# Nanobody design against a Bifidobacterium endonuclease

The nanobody covers a surface of a Bifidobacterium endonuclease made up of a helix, the loop that follows it and an adjoining strand. Hydrophobic side chains from the helix and strand form a patch, with arginines and polar loop residues around its rim.

Target sequence: MLDRNWRSRYGELDVVALSPERTVLFVEVKTRRGIRYGVPQEAVTARKQANLRRAGVQWLLAAEHRLSHNGIRFDVISIVVPAGGKPVVRHIREAF

Starting nanobody: EVQLVESGGGLVQAGGSLRLSCVASGISDMRMPIAWYRQPPGNERDWVATIWNFLFGNADSVKGRFTVSRDNAKNTLYLQMNSLEPEDTATYYCWDFLIMIWGQGTLVTVSS

The predicted pose of the binder on its target:
Amino acid sequence: MLDRNWRSRYGELDVVALSPERTVLFVEVKTRRGIRYGVPQEAVTARKQANLRRAGVQWLLAAEHRLSHNGIRFDVISIVVPAGGKPVVRHIREAF
Amino acid sequence: EVQLVESGGGLVQAGGSLRLSCVASGISDMRMPIAWYRQPPGNERDWVATIWNFLFGNADSVKGRFTVSRDNAKNTLYLQMNSLEPEDTATYYCWDFLIMIWGQGTLVTVSS
Repeated sequence: MLDRNWRSRYGELDVVALSPERTVLFVEVKTRRGIRYGVPQEAVTARKQANLRRAGVQWLLAAEHRLSHNGIRFDVISIVVPAGGKPVVRHIREAF
Repeated sequence: EVQLVESGGGLVQAGGSLRLSCVASGISDMRMPIAWYRQPPGNERDWVATIWNFLFGNADSVKGRFTVSRDNAKNTLYLQMNSLEPEDTATYYCWDFLIMIWGQGTLVTVSS
């Protein structure tokens, strides 16, 4: 993990990580608790997607974050915690 | 339709210079965050430099030798490469961070 909860004027990057293949991952983590069974999580809006991409570039351009890498990727981790049940986690690669 | 087209690659002697161009078409805008990456033969792609408005960053391996600039009227990003070394041999790609697309690449070969 390279960073978490990093703020920019465009929004907050939940998780920044480097994959074993040297791709910089920007991961949006979405959690829903006590929700009616089967209700899907909301997609990241196009406006939020664009702003998260801008925040990612600002992260990369900060002097302390200039690292060797082969590209970037935006993922979503969806966590659903049903009442009385264990969490269900889904990792959506290249979500946006 | 959006495309990025790199040009200006070729064979050059060590110590020489080259200027690469990346021309954007469609809705791509060179005021947006655009980067150069390169892929040496038989190796993984690696970041070279990024420009966004008046912000700029480059990899340590090219610091002081490569300069990024743009011409917004021509929708073109430039990479000026000076003091070239054989280790700079690679296919050079431009990348649009907002649309998440790669160009087709242009080959640079630096001979000793």

All structures here are predicted, and every effect on binding is judged by computation, with nothing measured. Numbering is sequential along each chain and follows no antibody scheme.

At the start, the binder's CDRs lie over the helix and strand. Its framework residues Y37, R45, D46 and W47 hydrogen-bond to the target loop from S68 to N70, while its E44 and D46 form salt bridges with target R22. Each round changes the parent sequence, meaning the best binder so far, and is compared with it.

## 1. Positions 52 and 100

The changes are W to Y at position 52 in CDR2 and M to Y at position 100 in CDR3. W52 lies against target Y10, R54, V57, Q58 and L61, and M100 against target R53, I72 and F74. Predicted affinity falls sharply.

Y52 hydrogen-bonds to target Y10 but leaves L61, while Y100 trades target I72 for packing and a hydrogen bond with F96. The new polar contacts apparently fail to offset the altered fit, though either change could be responsible.

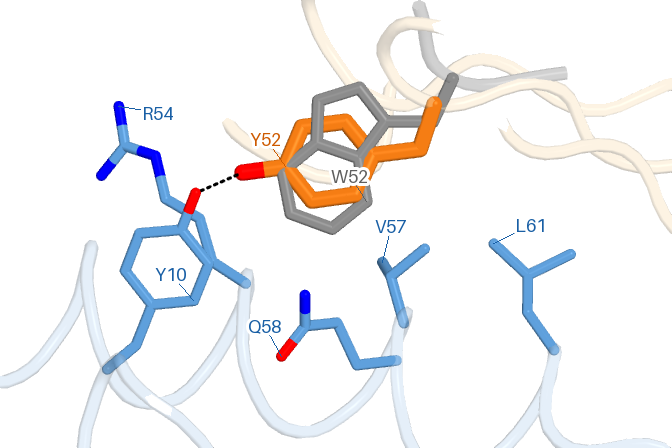
W to Y at position 52, with the old side chain in gray, the new one in orange and target Y10, R54, V57, Q58 and L61 in blue. Dashes in these pictures mark polar contacts in a single prediction; a bond that most other predictions lack is treated as absent in the text.

## 2. Positions 55 and 97

This round pairs L to F at position 55 with F to W at position 97. L55 touches target L61, and F97, in CDR3, sits on the hydrophobic patch of target V57, L60 and I72. The result is a large fall in predicted affinity.

F55 only grazes L61. W97 adds target F26, G56 and F74, but binder L98 stops packing against target R53 and R54. The larger ring may displace its neighbour, so a wider reach need not mean a better fit.

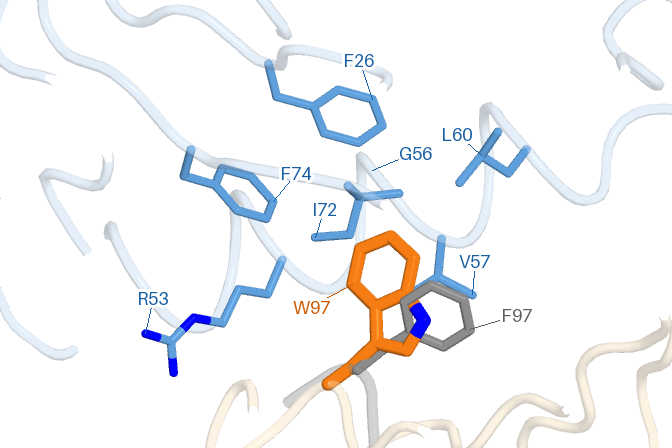
F to W at position 97, among target F26, G56, V57, L60, I72 and F74.

## 3. Positions 97 and 99

F to T at position 97 comes with I to P at position 99. F97 covers the hydrophobic patch, whereas I99 only brushes target R53. Predicted affinity falls steeply.

T97 leaves the patch for target R53, and P99 stays peripheral. Binder M32 gains target R54, but L98 and M100 both lose packing. Uncovering the patch is a likely cost, and proline may also distort CDR3.

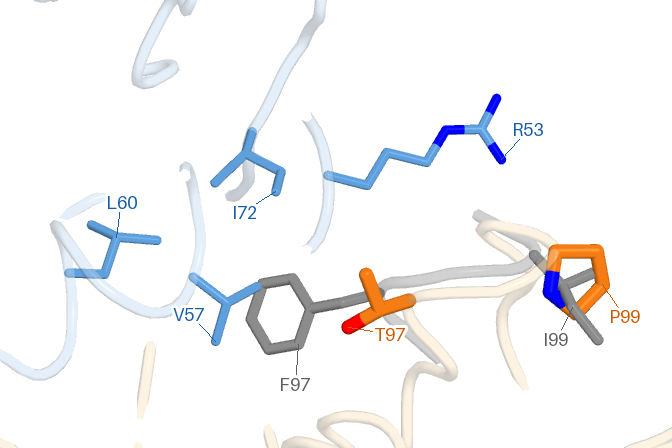
F to T at position 97 and I to P at position 99, with target R53, V57, L60 and I72.

## 4. Positions 50 and 98

Next come T to L at position 50 and L to V at position 98. T50 touches target L61, while L98 packs against target R53 and R54 and hydrogen-bonds to R53 through its backbone. Predicted affinity falls far below the parent's.

L50 spreads over target V57, L60 and L61. V98 keeps the hydrogen bond but loses the packing, and binder M100 leaves target I72. Valine may be too short to lie along the arginines, although crowding at position 50 is also possible.

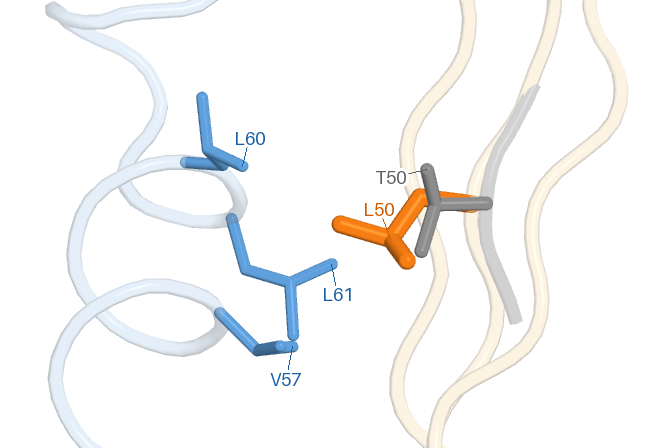
T to L at position 50, beside target V57, L60 and L61.

## 5. Positions 52 and 95

The round makes W to R at position 52 and W to M at position 95. W52 spans target Y10 and the helix, and W95 has only a glancing contact with target I72. A large fall in predicted affinity follows.

R52 hydrogen-bonds to Y10 but retains only V57 on the target helix, and it sits near target R9. M95 remains marginal. Lost aromatic packing and charge repulsion are plausible causes.

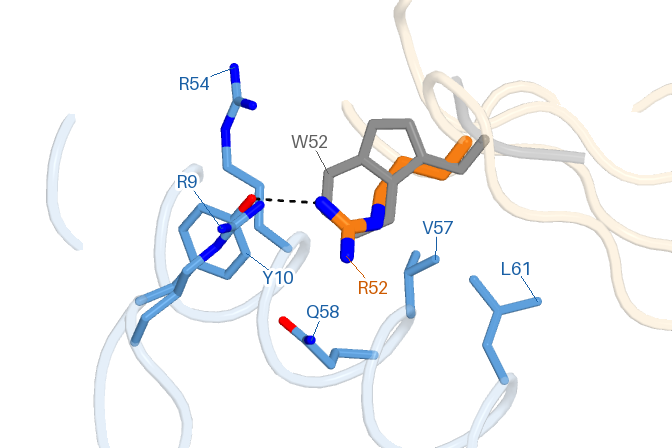
W to R at position 52, with target R9, Y10, R54, V57, Q58 and L61.

## 6. Positions 32 and 97

M to Y at position 32, in CDR1, accompanies F to I at position 97. M32 has no stable contact, while F97 rests on target V57, L60 and I72. Predicted affinity falls heavily.

Y32 skims target R54, and I97 reaches only V57. Binder L98 gains target A50, but M100 loses target I72 and F74. Hydrophobicity alone seems insufficient at position 97 without the reach of a ring.

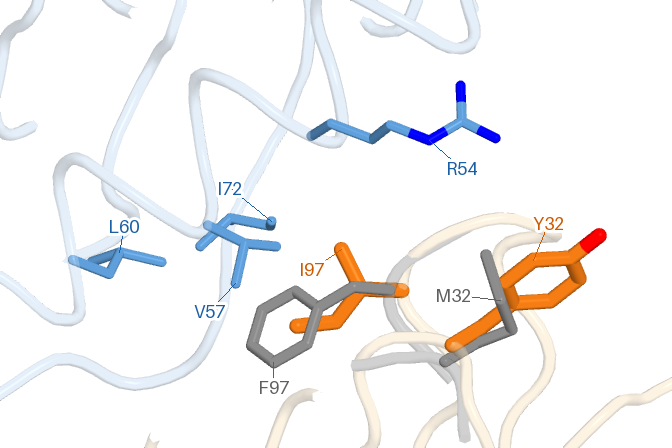
F to I at position 97 and M to Y at position 32, with target R54, V57, L60 and I72.

## 7. Positions 50 and 98

Here the changes are T to G at position 50 and L to I at position 98. T50 meets target L61, and L98 lies along target R53 and R54. Predicted affinity falls by a wide margin.

G50 hardly reaches L61, and I98 keeps only its backbone hydrogen bond. Binder R45, W52 and M100 also lose packing. Isoleucine, like valine, branches close to the backbone, which may suit this site poorly, and glycine may loosen CDR2.

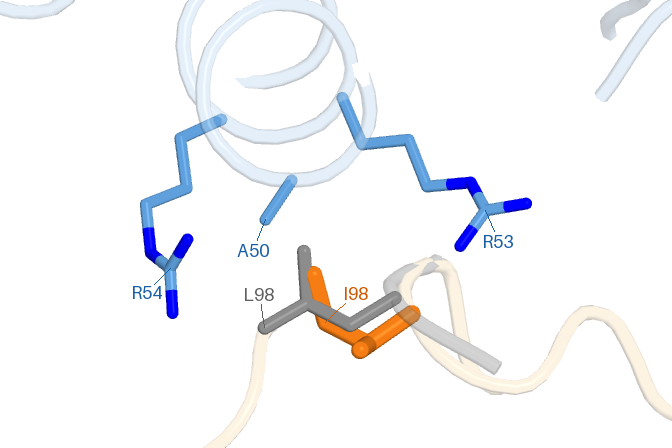
L to I at position 98, near target A50, R53 and R54.

## 8. Positions 97 and 99

F to Y at position 97 is combined with I to R at position 99. F97 covers target V57, L60 and I72, and I99 brushes target R53. Predicted affinity rises, and both changes enter the parent sequence.

Y97 covers the same patch and R99 stays peripheral, while binder W52 and L98 lose packing with target L61 and R53, respectively. The contacts do not explain the gain, and neither change can be credited alone.

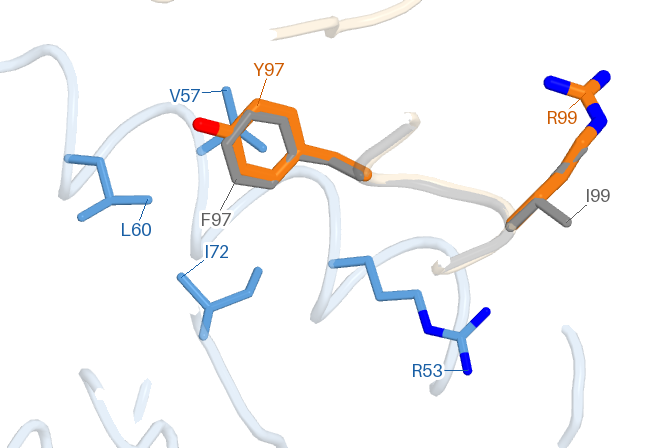
F to Y at position 97 and I to R at position 99, with target R53, V57, L60 and I72.

## 9. Positions 33 and 52

The changes are P to A at position 33 and W to F at position 52. P33 touches target V57, and W52 now meets target Y10, R54, V57 and Q58. Predicted affinity holds about level, so the parent sequence stays.

A33 draws back from V57, while F52 keeps the tryptophan's partners. Binder N53 gains a hydrogen bond to target Y10, and L98 loses target R54. A smaller nonpolar ring appears adequate here.

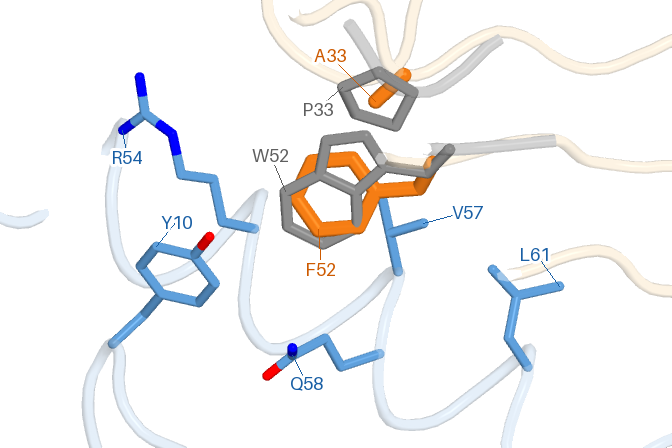
W to F at position 52 and P to A at position 33, with target Y10, R54, V57, Q58 and L61.

## 10. Positions 57 and 58

In CDR2, G to N at position 57 joins N to P at position 58. G57 barely reaches target L61 and R66, and N58 just grazes R66. The round brings a rise in predicted affinity, and both changes are carried forward.

N57 packs against target L61 and hydrogen-bonds to R66 and the backbone of L60 and A62. The backbone of P58 bonds to R66 in place of binder F56. Binder W52 regains L61, and K63 meets R66 despite their like charges. Asparagine probably satisfies exposed backbone groups at the end of the target helix, while proline may steady the binder loop.

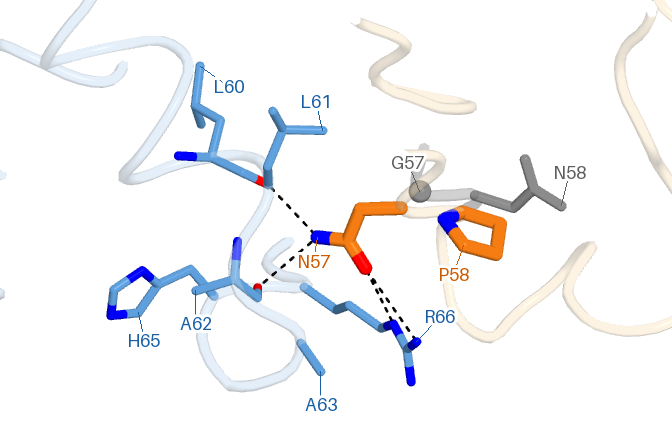
G to N at position 57 and N to P at position 58, with target L60, L61, A62 and R66.

## 11. Positions 52 and 57

W to F at position 52 is paired with N to K at position 57. W52 spans target Y10 and the helix, and N57 links the helix end to target R66. Predicted affinity falls.

F52 loses target Q58. K57 bonds to the backbone of target L60, A62 and H65 but not to R66, which also loses contact with binder W47 and P58. Since F52 is tolerated in round 9, lysine beside an arginine is the likelier cause.

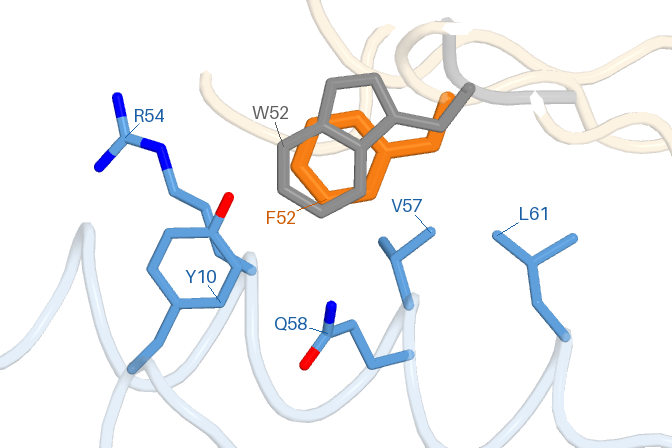
W to F at position 52, against target Y10, R54, V57, Q58 and L61.

## 12. Positions 57 and 100

This round makes N to L at position 57 and M to D at position 100. N57 hydrogen-bonds to target L60, A62 and R66, and M100 touches target R53, I72 and F74. Predicted affinity falls sharply.

L57 packs against target L61 and A63 without hydrogen bonds. D100 scarcely reaches R53 and forms no salt bridge. Both the lost bonds and an unpaired acid near hydrophobic residues could contribute.

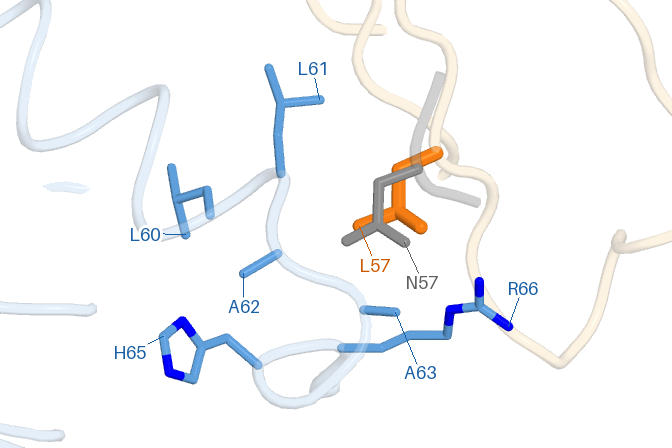
N to L at position 57, with target L60, L61, A62, A63 and R66.

## 13. Positions 33 and 100

P to A at position 33 comes with M to K at position 100. P33 rests on target V57, and M100 on target R53, I72 and F74. Predicted affinity is essentially unchanged, and neither change is kept.

A33 still meets V57, and binder T50 gains target L60. K100 gives up methionine's packing and sits near the like charge of R53, which suggests that this packing is dispensable in the current parent.

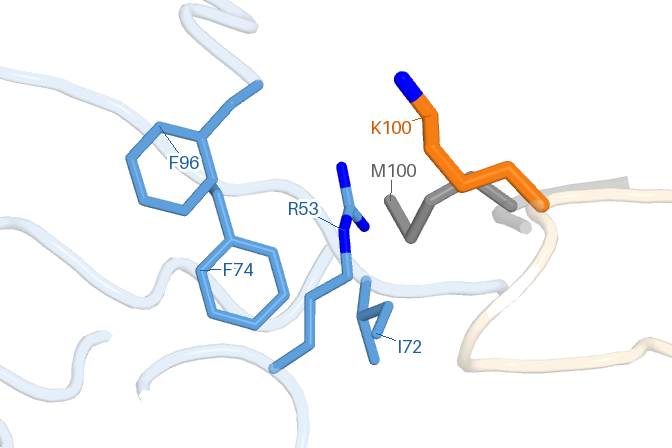
M to K at position 100, with target R53, I72, F74 and F96.

## 14. Positions 50 and 57

The changes are T to V at position 50 and N to V at position 57. Both old residues touch target L61, and N57 also hydrogen-bonds around the helix end. There is a steep fall in predicted affinity.

Both valines contact L61, and the one at position 57 also meets target R66, but its hydrogen bonds are gone. Binder L55, P58 and K63 lose contacts too. The missing polar network is the likely cause, although position 50 may share in the loss.

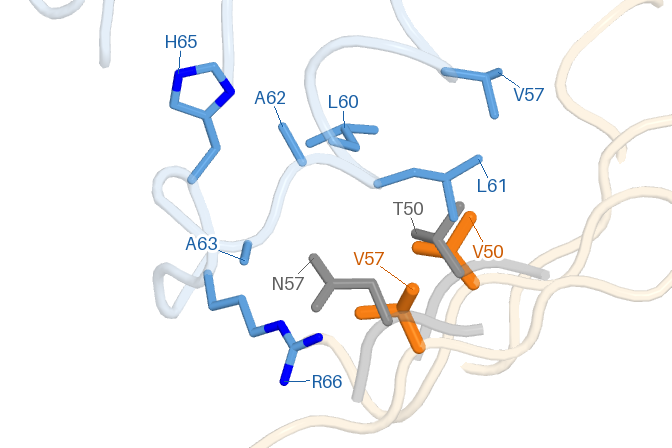
N to V at position 57 and T to V at position 50, with target V57, L60, L61, A62 and R66.

## 15. Positions 32 and 98

M to E at position 32 accompanies L to M at position 98. M32 has no lasting contact, while L98 packs against target R54 and bonds to R53 through its backbone. Predicted affinity stays about the same, and the parent sequence stands.

E32 only skims R54. M98 keeps the hydrogen bond and lies along target A50, R53 and R54, so a long, flexible side chain seems an acceptable substitute for leucine.

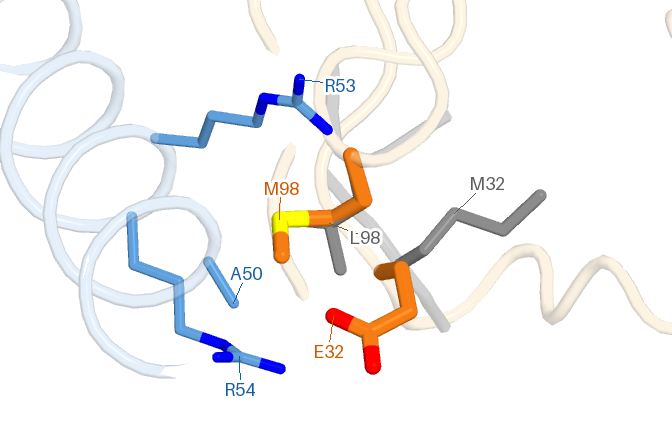
L to M at position 98 and M to E at position 32, with target A50, R53 and R54.

## 16. Positions 53 and 100

N to E at position 53 is combined with M to K at position 100. Binder N53 has no stable partner, and M100 meets target R53, I72 and F74. Little happens to predicted affinity, and the parent sequence is retained.

E53 finds no partner either. K100 packs only against R53, binder L98 loses its hydrogen bond, and binder D60 gains target R66. Lysine again appears tolerated.

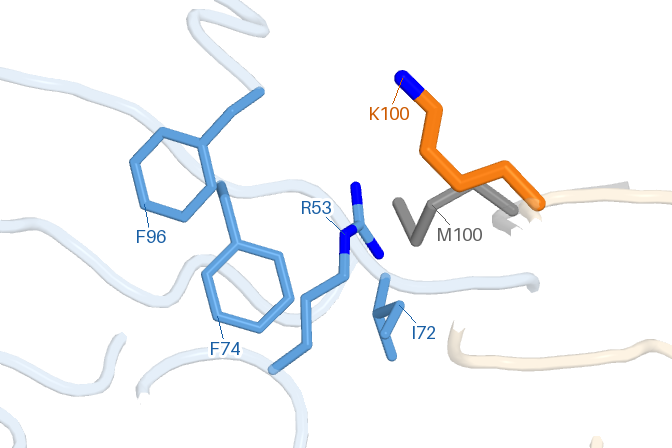
M to K at position 100, beside target R53, I72, F74 and F96.

## 17. Positions 97 and 98

The round pairs Y to N at position 97 with L to F at position 98. Y97 covers the hydrophobic patch, and L98 engages target R53 and R54. Predicted affinity falls.

N97 retains only target V57. F98 packs against both arginines but loses the backbone hydrogen bond. Reduced coverage of the patch probably contributes, as with the other small residues at position 97.

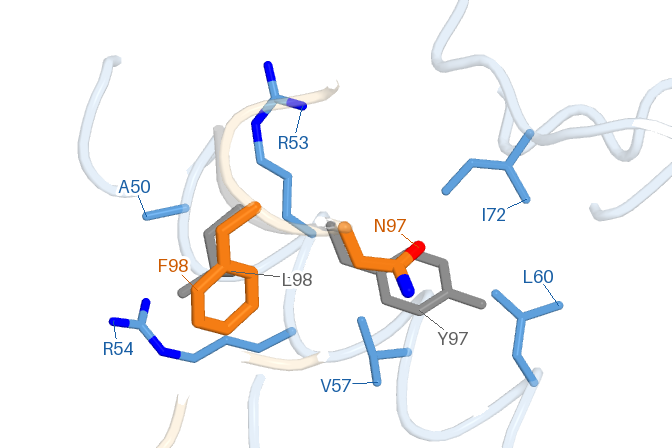
Y to N at position 97 and L to F at position 98, with target R53, R54, V57, L60 and I72.

## 18. Positions 57 and 100

N to K at position 57 comes with M to R at position 100. N57 bonds to the helix end and target R66, while M100 touches target R53, I72 and F74. The outcome is a fall in predicted affinity.

K57 again bonds to the target backbone but misses R66, and binder D46 and W47 lose contacts with the target loop. R100 rests on target F96, close to the positive R53. The resemblance to round 11 points toward lysine disturbing the loop.

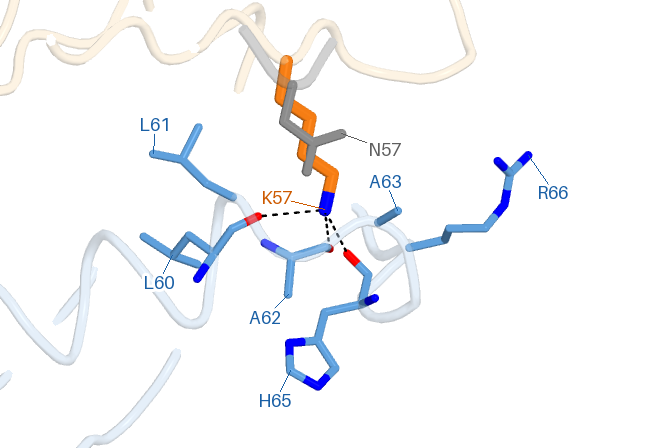
N to K at position 57, with target L60, L61, A62, H65 and R66.

## 19. Positions 57 and 97

The changes are N to L at position 57 and Y to V at position 97. N57 hydrogen-bonds to target L60, A62 and R66, and Y97 sits on target V57, L60 and I72. Predicted affinity falls greatly.

L57 offers only packing, against target L61, A63 and R66. V97 reaches just target V57, and binder M100 leaves target I72 and F74. The design probably suffers at both the helix end and the patch.

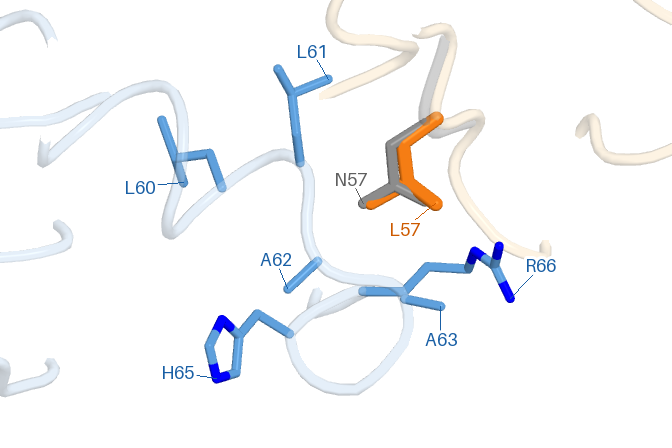
N to L at position 57, among target L60, L61, A62, A63 and R66.

## The resulting design

The best design is the one from round 10. It carries N57, P58, Y97 and R99, with higher predicted affinity than the start and a confidently modelled interface.

Final sequence: EVQLVESGGGLVQAGGSLRLSCVASGISDMRMPIAWYRQPPGNERDWVATIWNFLFNPADSVKGRFTVSRDNAKNTLYLQMNSLEPEDTATYYCWDYLRMIWGQGTLVTVSS

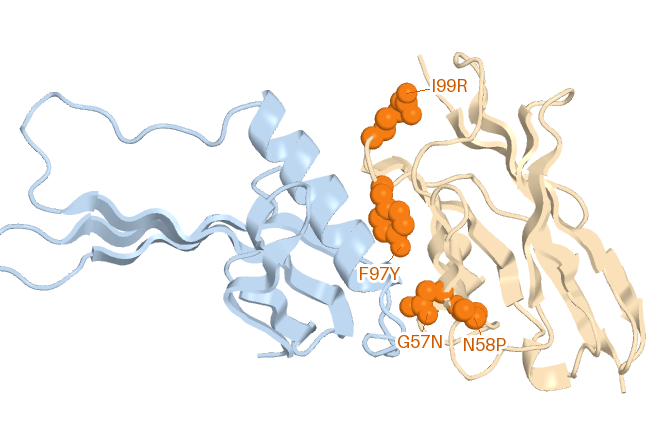
The whole final complex, with the target in pale blue, the binder in pale orange and side chains that differ from the start as orange spheres.

## What this target wants from a binder

Because the changes come in pairs, preferences at single positions are inferences. The predictions favor tyrosine or phenylalanine at binder position 97, covering target V57, L60 and I72. They also favor asparagine at 57 with proline at 58, bonding to the helix end and target R66. Position 52 appears to need tryptophan or phenylalanine against target Y10 and the helix, and position 98 leucine or methionine beside target R53 and R54. Binder Y37 and E44 through W47 hold the target loop and R22 in the models, though no round changes them.

Binder positions 32, 33 and 53 look more permissive, and position 100 accepts lysine as well as methionine. The predictions favor keeping T50, since every design that replaces it fares much worse. They argue against tryptophan or non-aromatic residues like those tried at 97, leucine, valine or lysine at 57, arginine or tyrosine at 52, and valine or isoleucine at 98.